Design review of an antibody Fv against a molybdopterin synthase sulfur carrier subunit

The target is the sulfur carrier subunit of molybdopterin synthase from Bacillales, a small protein involved in making the molybdenum cofactor.

Target sequence: MNKILFFAHLRDEVGEESVQLEVAGKTVAEVKAIVAEQYKVAKLDTAMTAINEEFAPNEEVIQDGDVIALIPPVSGG

Starting Fv: VH: EVQLVESGGGLVQPGGSLRLSCAASEISLEDATLRWVRQAPGKGLEWVSDILGPSFAIYADSVKGRFSISRDNSKNTMYLQMSDLRAEDTAVYYCARLLRHGGLLDSVWGQGTTVTVSS VL: DIQMTQSPASLSASVGDRVTISCQASQDIDKYVNWYQHKPGRAPKLLIFDASKLQTGVPSRFSGSGSGTHFTLTISSLQPEDIATYYCLQFYDVFETFGGGTKVEIK

In silico complex, binder last:
């Protein structure tokens, strides 16, 4: 079981602060696709991902118990 | 009643440190986004920091590297550790709990604690 | 950072007047704006979220509209208790930013 945290406007798109999904063994890219389909969220493919507070690439594989944060791309200041 | 209460404000010299606390009663801080916002004298509101999950923290550029947000769910309390304080950090500091569930937004704020940075 | 330019900086109006406050974003932020009311000595209070959704317990004379780069908060009939400063907040970006505020007074 993995907790998925949503930052910024992604929380409003999903309608939840976080969700729990069984995604151990899936890649970050696969998790984004699952969340986008299940919660009808557009453009998650451009979101940054952190696993246990460290940024992770789309190819990284999720371990059981990992906390995953989905973060919209940061705009320049 | 549901409330957040900030504490730990006071007078501190430039370069000094303070820790602010935000204690919740009748509501859990767990699973919520927790926030600090400040208002300097004569100025508007300024977002300072958010913490999501156990420890995922985001900071405004003006405080990055000097402030550290944390939570202790067992004490139902959030903290803001402030270091290397400057005159421009003088403000009323508000804590907030934000929780989205079922498409709604629960929004609870404290009444603020005052930090004054002065020689 | 996304800049939020709020106007006017202050206004005076009579009880019963329709008041409109504007907020302009430096880029397209879709609907991701909240509106806050802040009275001196009080906690900030959420009025409107997601540009147009009225928060529970907020009087229906408050409404929000807009998308993209231009957003408005409207008070359809100003009441004495509405004396406050009003702020927009963008949360499109993780680095959230408030507008400069609009101080509303009764003349």
């Amino acid at each position: 079981m993995n907790k998925i945290l949503f930052f910024a406007h992604l929380r409003d798109e999903v309608g939840e602060e976080s969700v729990q999904l069984e995604v151990a063994g899936k890649t970050v890219a696969e998790v984004k696709a699952i969340v986008a389909e299940q919660y009808k969220v557009a453009k998650l493919d451009t979101a940054m991902t952190a696993i246990n507070e460290e940024f992770a690439p789309n190819e990284e594989v999720i371990q059981d118990g990992d906390v995953i944060a989905l973060i919209p791309p940061v705009s320049g200041g | 009643e549901v409330q957040l209460v900030e504490s730990g404000g006071g007078l501190v010299q430039p370069g000094g440190s303070l820790r602010l606390s935000c204690a919740a009663s009748e509501i859990s801080l767990e699973d919520a986004t927790l926030r600090w916002v400040r208002q300097a004298p004569g100025k508007g509101l300024e977002w300072v920091s958010d913490i999501l999950g156990p420890s995922f923290a985001i900071y405004a550029d003006s405080v990055k590297g000097r402030f550290s947000i944390s939570r202790d769910n067992s004490k139902n309390t959030m903290y803001l550790q402030m270091s290397d304080l400057r005159a421009e950090d003088t403000a009323v500091y508000y804590c907030a709990r934000l929780l989205r569930h079922g498409g709604l937004l629960d929004s609870v704020w404290g009444q603020g604690t005052t930090v004054t940075v002065s020689s | 950072d996304i800049q939020m330019t709020q106007s006017p900086a202050s206004l005076s109006a009579s009880v019963g007047d329709r008041v409109t406050i504007s907020c302009q974003a430096s880029q397209d932020i879709d609907k991701y704006v909240n509106w806050y009311q802040h009275k001196p000595g009080r906690a900030p209070k959420l009025l409107i979220f997601d540009a147009s959704k009225l928060q529970t317990g907020v009087p229906s004379r408050f409404s929000g509209s807009g998308s993209g780069t231009h957003f408005t908060l409207t008070i359809s009939s100003l009441q004495p208790e509405d004396i406050a400063t009003y702020y927009c907040l963008q949360f499109y970006d993780v680095f959230e930013t408030f507008g400069g505020g609009t101080k509303v007074e009764i003349k």

Every structure and binding effect described here is computed, and none is measured. Numbering runs sequentially along each chain. Binder residues carry a VH or VL label, and unlabelled residues belong to the target.

The site combines a largely hydrophobic strand surface (L5, F7, A50, A69, I71) with a polar helix and loop running from H9 to E17. In the starting design, the initial lead, VH F56 lies on the strands and VH R100 forms salt bridges with D12 and E17. VL Y32, VL F91 and VL Y92 gather around H9, while VL E96 pairs with R11.

The first variant, VH L98E/H101S/D106S with VL D93S, is less likely to bind, by the model. In the lead, VH H101 hydrogen bonds to E16 and VL D93 to S75, while VH L98 grazes E17 and VH D106 has no stable contact. Serine may be too short to keep those bonds, but the variant has no reliable pose to check.

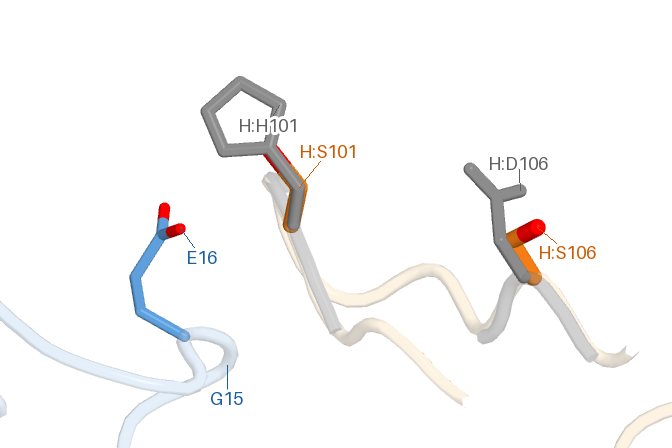
VH H101S/D106S near G15 and E16, with old side chains gray, new ones orange and target residues blue. Here and below, any dashes link polar atoms that lie close in one sampled model; a bond that most other predictions lack is treated as absent in the text.

Combining VH F56Y/G103L with VL Y32L/D50N is predicted to diminish binding sharply, and no dependable pose emerges. Tyrosine adds a hydroxyl where VH F56 meets F7, A50, A69 and I71, and leucine cannot make the hydrogen bond from VL Y32 to E13. Losing VH G103 may also strain a backbone bonded to G15. Any of these could outweigh removing the VL D50 charge beside D12.

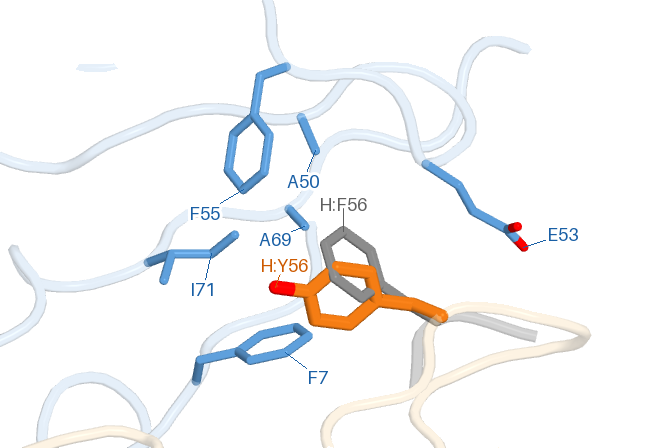
VH F56Y laid onto the lead's pose, with F7, A50, E53 and I71.

With VH L52D/F56Y/G102I and VL F91K, the modelled interaction gets much weaker. Charges replace two hydrophobic side chains, VH L52 against F7 and VL F91 against H9 and D12. A branched residue also replaces VH G102, whose backbone bonds to G15 and E16. The model cannot place this variant with confidence, so the cause stays open.

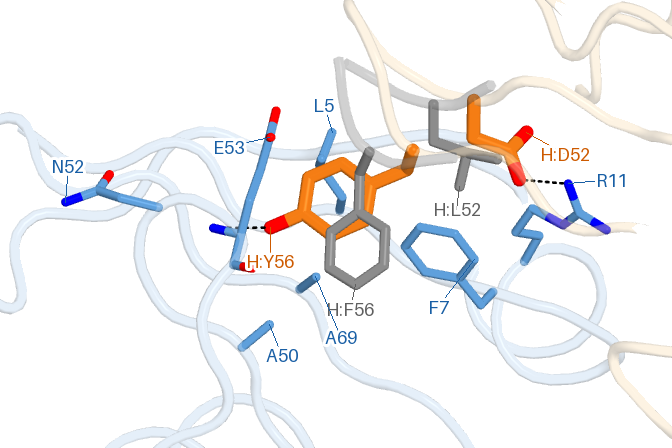
VH L52D/F56Y near L5, F7, A50 and E53.

VL Y92W is expected to help. Like tyrosine, tryptophan rests against H9 and keeps a backbone hydrogen bond to it, and its broader ring plausibly covers the histidine better. Elsewhere, VH F56 gains a backbone hydrogen bond to E53 and VL V94 loses contact with P72. This variant becomes the current lead.

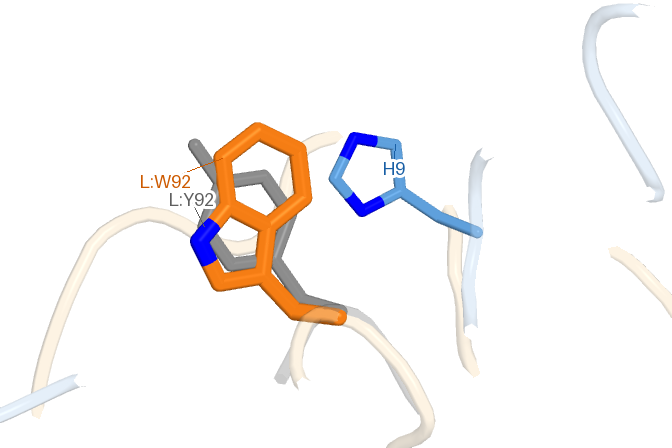
VL Y92W beside H9.

VL F91Y makes the Fv far less likely to bind, by the model. The tyrosine retains the backbone bond and ring contact with H9 but no longer lies against D12. Its hydroxyl may be poorly accommodated in these surroundings, though so small a shift hardly explains the size of the effect.

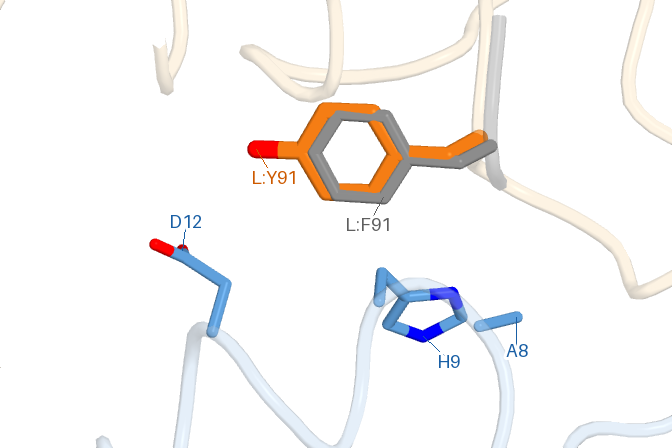
VL F91Y with A8, H9 and D12.

The modelled interaction gets weaker with VH L98Y/R100K/H101S and the reversion VL W92Y. Lysine at VH 100 preserves the salt bridge to D12 and the backbone bonds to E17, but its packing shifts from E17 toward R11 and G15. VH S101 loses the hydrogen bond to E16, VL Y92 lacks the backbone bond to H9, and VH Y98 only brushes the target. The cost may be spread over several of these changes.

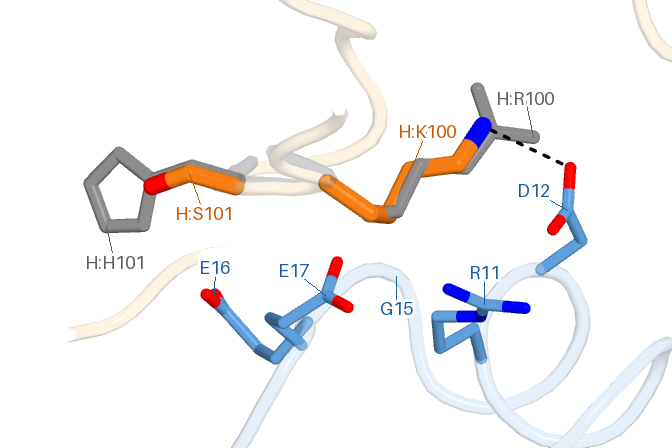
VH R100K/H101S with R11, D12, G15, E16 and E17.

On its own, VH L98E is expected to hurt considerably. Leucine and glutamate both make only glancing contact with E17. VH R100 stops packing against E16, while VH T33 gains a backbone hydrogen bond to E17. These modest changes leave the large penalty unexplained.

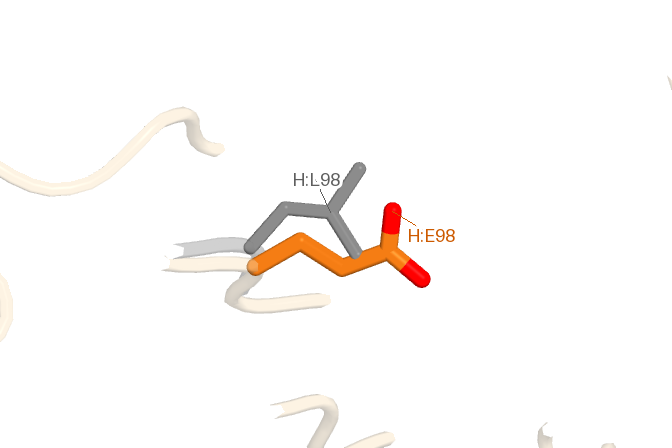
VH L98E, with no target residue close enough to be drawn.

VL F91R is predicted to diminish binding greatly. Arginine keeps the backbone bond to H9 and forms a salt bridge with D12, but gives up the ring's packing on both, and VL D50 also loses contact with D12. The new positive charge sits close to R11, so repulsion may cancel the benefit of the ion pair.

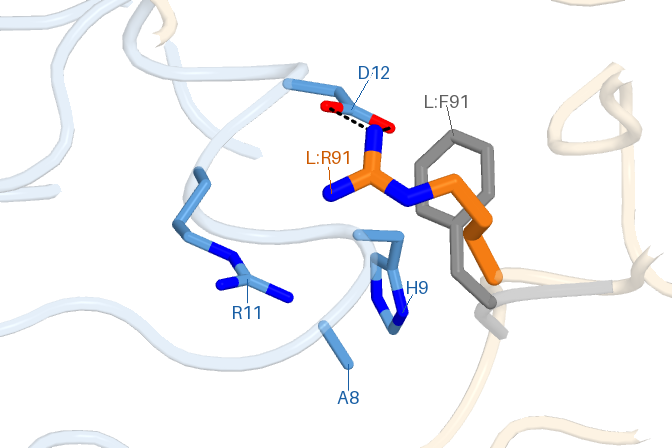
VL F91R among A8, H9, R11 and D12.

Trimming a side chain with VH L52A is predicted to boost binding. Alanine still touches F7, although hydrogen bonds from VH T33 to R11 and from the VH F56 backbone to E53 disappear. A methyl group may let CDR-H2 settle more easily on the strands, but no new contact confirms this. The current lead now carries VH L52A and VL Y92W.

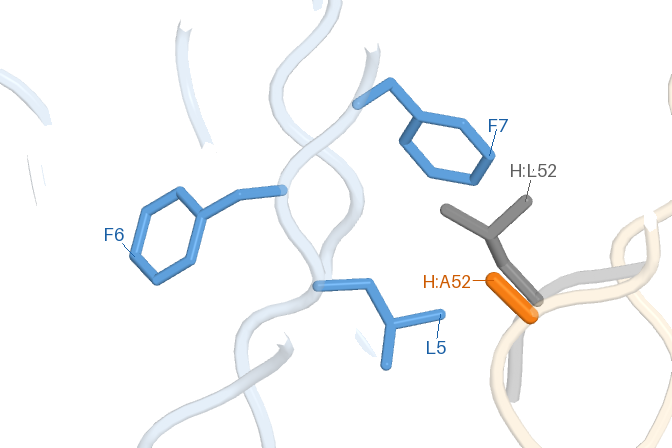
VH L52A beside L5, F6 and F7.

VH G53F/F56N/I58F with VL Y32S is much less likely to bind, by the model, and yields no trustworthy pose. Small polar residues replace the rings at VH 56 and VL 32, which cover the strand surface and the helix respectively. New rings arrive at VH 53, near L5, and VH 58, against F7, where they may crowd the interface.

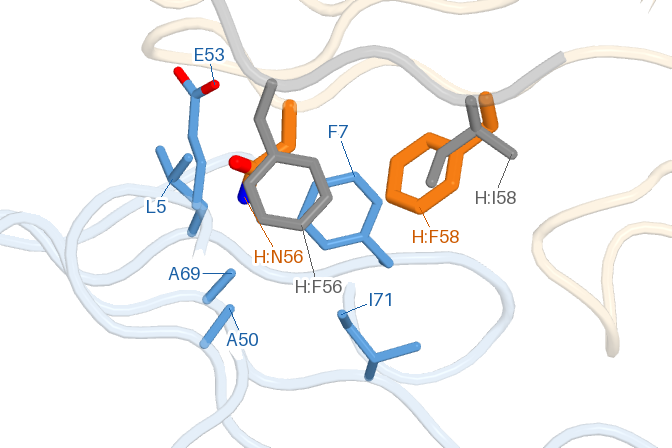
VH F56N/I58F superimposed on the lead's pose, with L5, F7, A50 and I71.

For VH D50Y/F56L with VL Y32R/F91Y, the modelled interaction gets far weaker and the pose is uncertain. VH D50 forms a salt bridge with R11 in the current lead, which tyrosine cannot replace. Leucine at VH 56 stays hydrophobic but lacks a flat ring, and both VL mutations alter contacts with H9 and D12. Their separate effects are unknown.

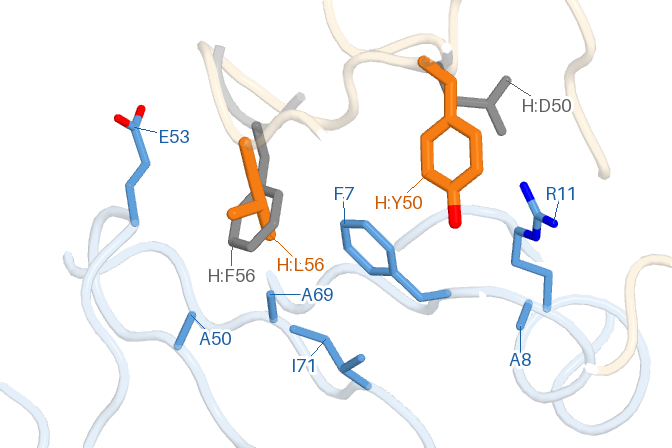
VH D50Y/F56L near F7, R11, A50 and I71.

VH T33N/A52I/H101N with VL F95M is expected to hurt badly. VH I52 reaches L5 as well as F7, but the asparagines lose the hydrogen bonds of VH T33 to E17 and VH H101 to G15 and E16. VL M95 only skims V74, and VH R100 loses a backbone bond to E17. New VL contacts with S75 apparently do not compensate for the looser hold on the G15 to E17 loop.

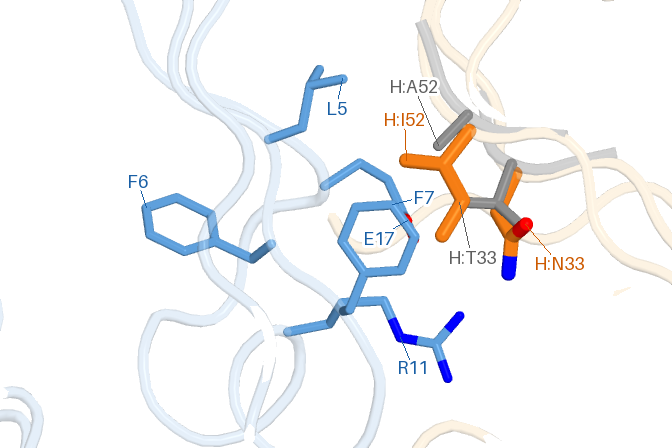
VH T33N/A52I with L5, F7, R11 and E17.

With VH P54E/L98E and VL D50Q/F91Y, the modelled interaction gets stronger. VL Q50 keeps contact with D12 without a like charge, and VL Y91 now both packs against D12 and hydrogen bonds to it. VH E54 has no stable target contact, and VH E98 only grazes R11 and E17. VH T33 regains its bond to R11, while CDR-H3 sheds some contacts with G15 and E17.

VH L98E and VL F91Y were each strongly unfavorable alone on an earlier lead, so context matters. Removing the VL D50 charge may let the tyrosine engage D12, but no variant isolates this. All four mutations pass into the current lead.

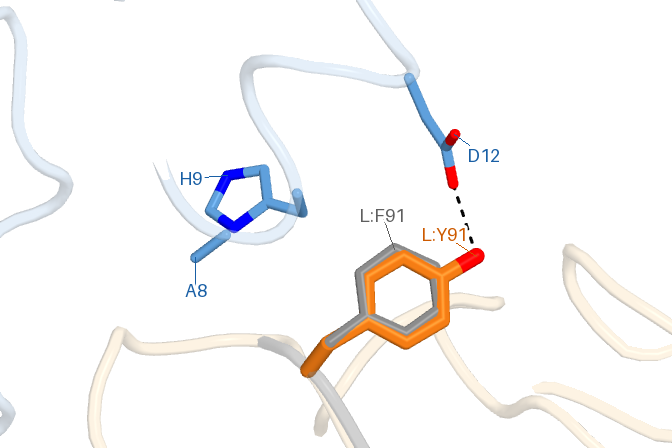
VL F91Y alongside A8, H9 and D12.

VL Y91M leaves predicted binding about the same. Methionine keeps the backbone bond to H9 but loses the side-chain contacts with H9 and D12, and VL Y32 loses its bond to E13. A restored salt bridge from VH D50 to R11 and a backbone bond from VH H101 to G15 may offset this. A ring thus appears dispensable in this setting, though the current lead keeps its tyrosine.

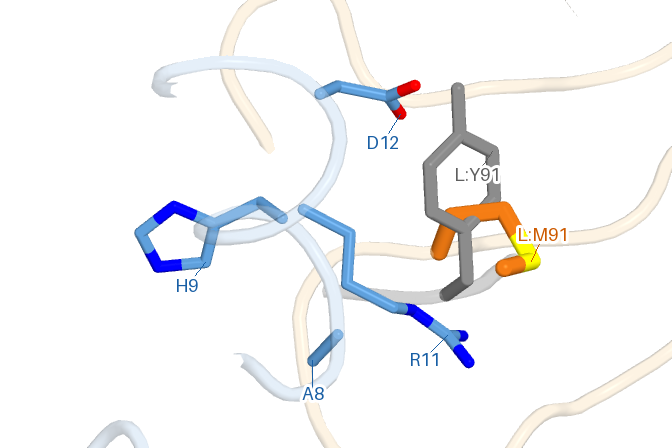
VL Y91M with A8, H9, R11 and D12.

VH T33D/F56R/I58N with VL Y32K is predicted to diminish binding severely, leaving no credible pose. Charged or polar groups replace the hydrophobic cover that VH F56 and VH I58 give F7. Aspartate at VH 33 could repel E17, to which threonine hydrogen bonds, and lysine removes the VL Y32 ring from H9, D12 and E13.

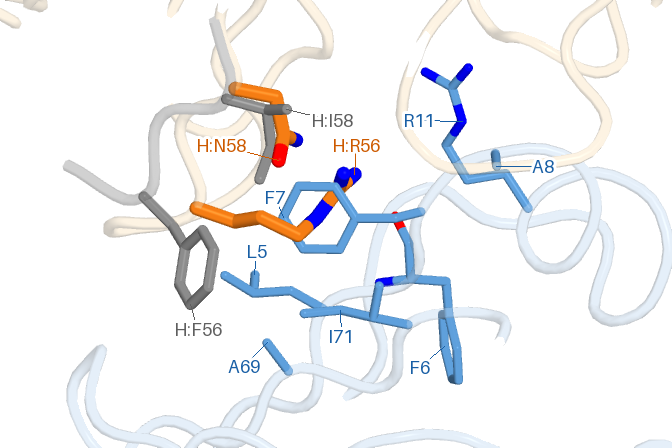
VH F56R/I58N overlaid on the lead's pose, with L5, F7, A69 and I71.

The best design overall carries VH L52A/P54E/L98E and VL D50Q/F91Y/Y92W. By the model, it is far more likely to bind than the starting Fv, and its interface is predicted with confidence.

Final Fv: VH: EVQLVESGGGLVQPGGSLRLSCAASEISLEDATLRWVRQAPGKGLEWVSDIAGESFAIYADSVKGRFSISRDNSKNTMYLQMSDLRAEDTAVYYCARELRHGGLLDSVWGQGTTVTVSS VL: DIQMTQSPASLSASVGDRVTISCQASQDIDKYVNWYQHKPGRAPKLLIFQASKLQTGVPSRFSGSGSGTHFTLTISSLQPEDIATYYCLQYWDVFETFGGGTKVEIK

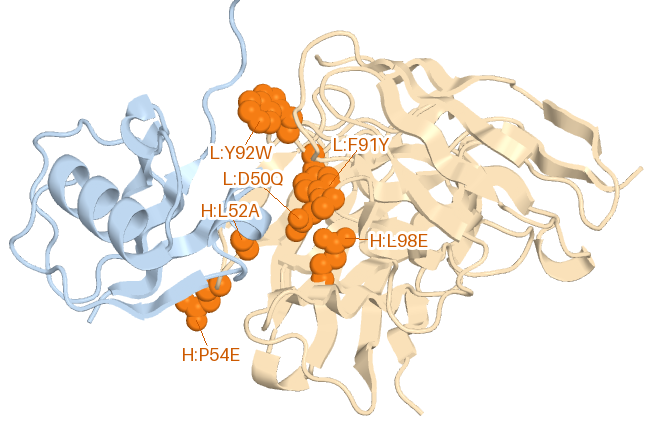
The final complex, with the target pale blue, the binder pale orange and side chains that differ from the start as orange spheres.

On the strands, the predictions favor phenylalanine at VH 56, flanked by a small alanine at VH 52 and hydrophobic VH I58 against F7. On the helix, they favor tryptophan at VL 92 against H9, tyrosine at VL 32 and an uncharged side chain at VL 91. Tyrosine or methionine serves there when accompanied by neutral VL Q50 and the other lead mutations. The favored polar contacts are VH R100 with D12 and E17, VH T33 with R11 and E17, VL E96 with R11 and VH D31 with K3.

The predictions argue against a positive charge at VL 91, close to R11, and against adopting VH L98E or VL F91Y in isolation. They also discourage replacing VH F56 or VL Y32: every variant that does so loses a reliable pose, although neither position is tested alone.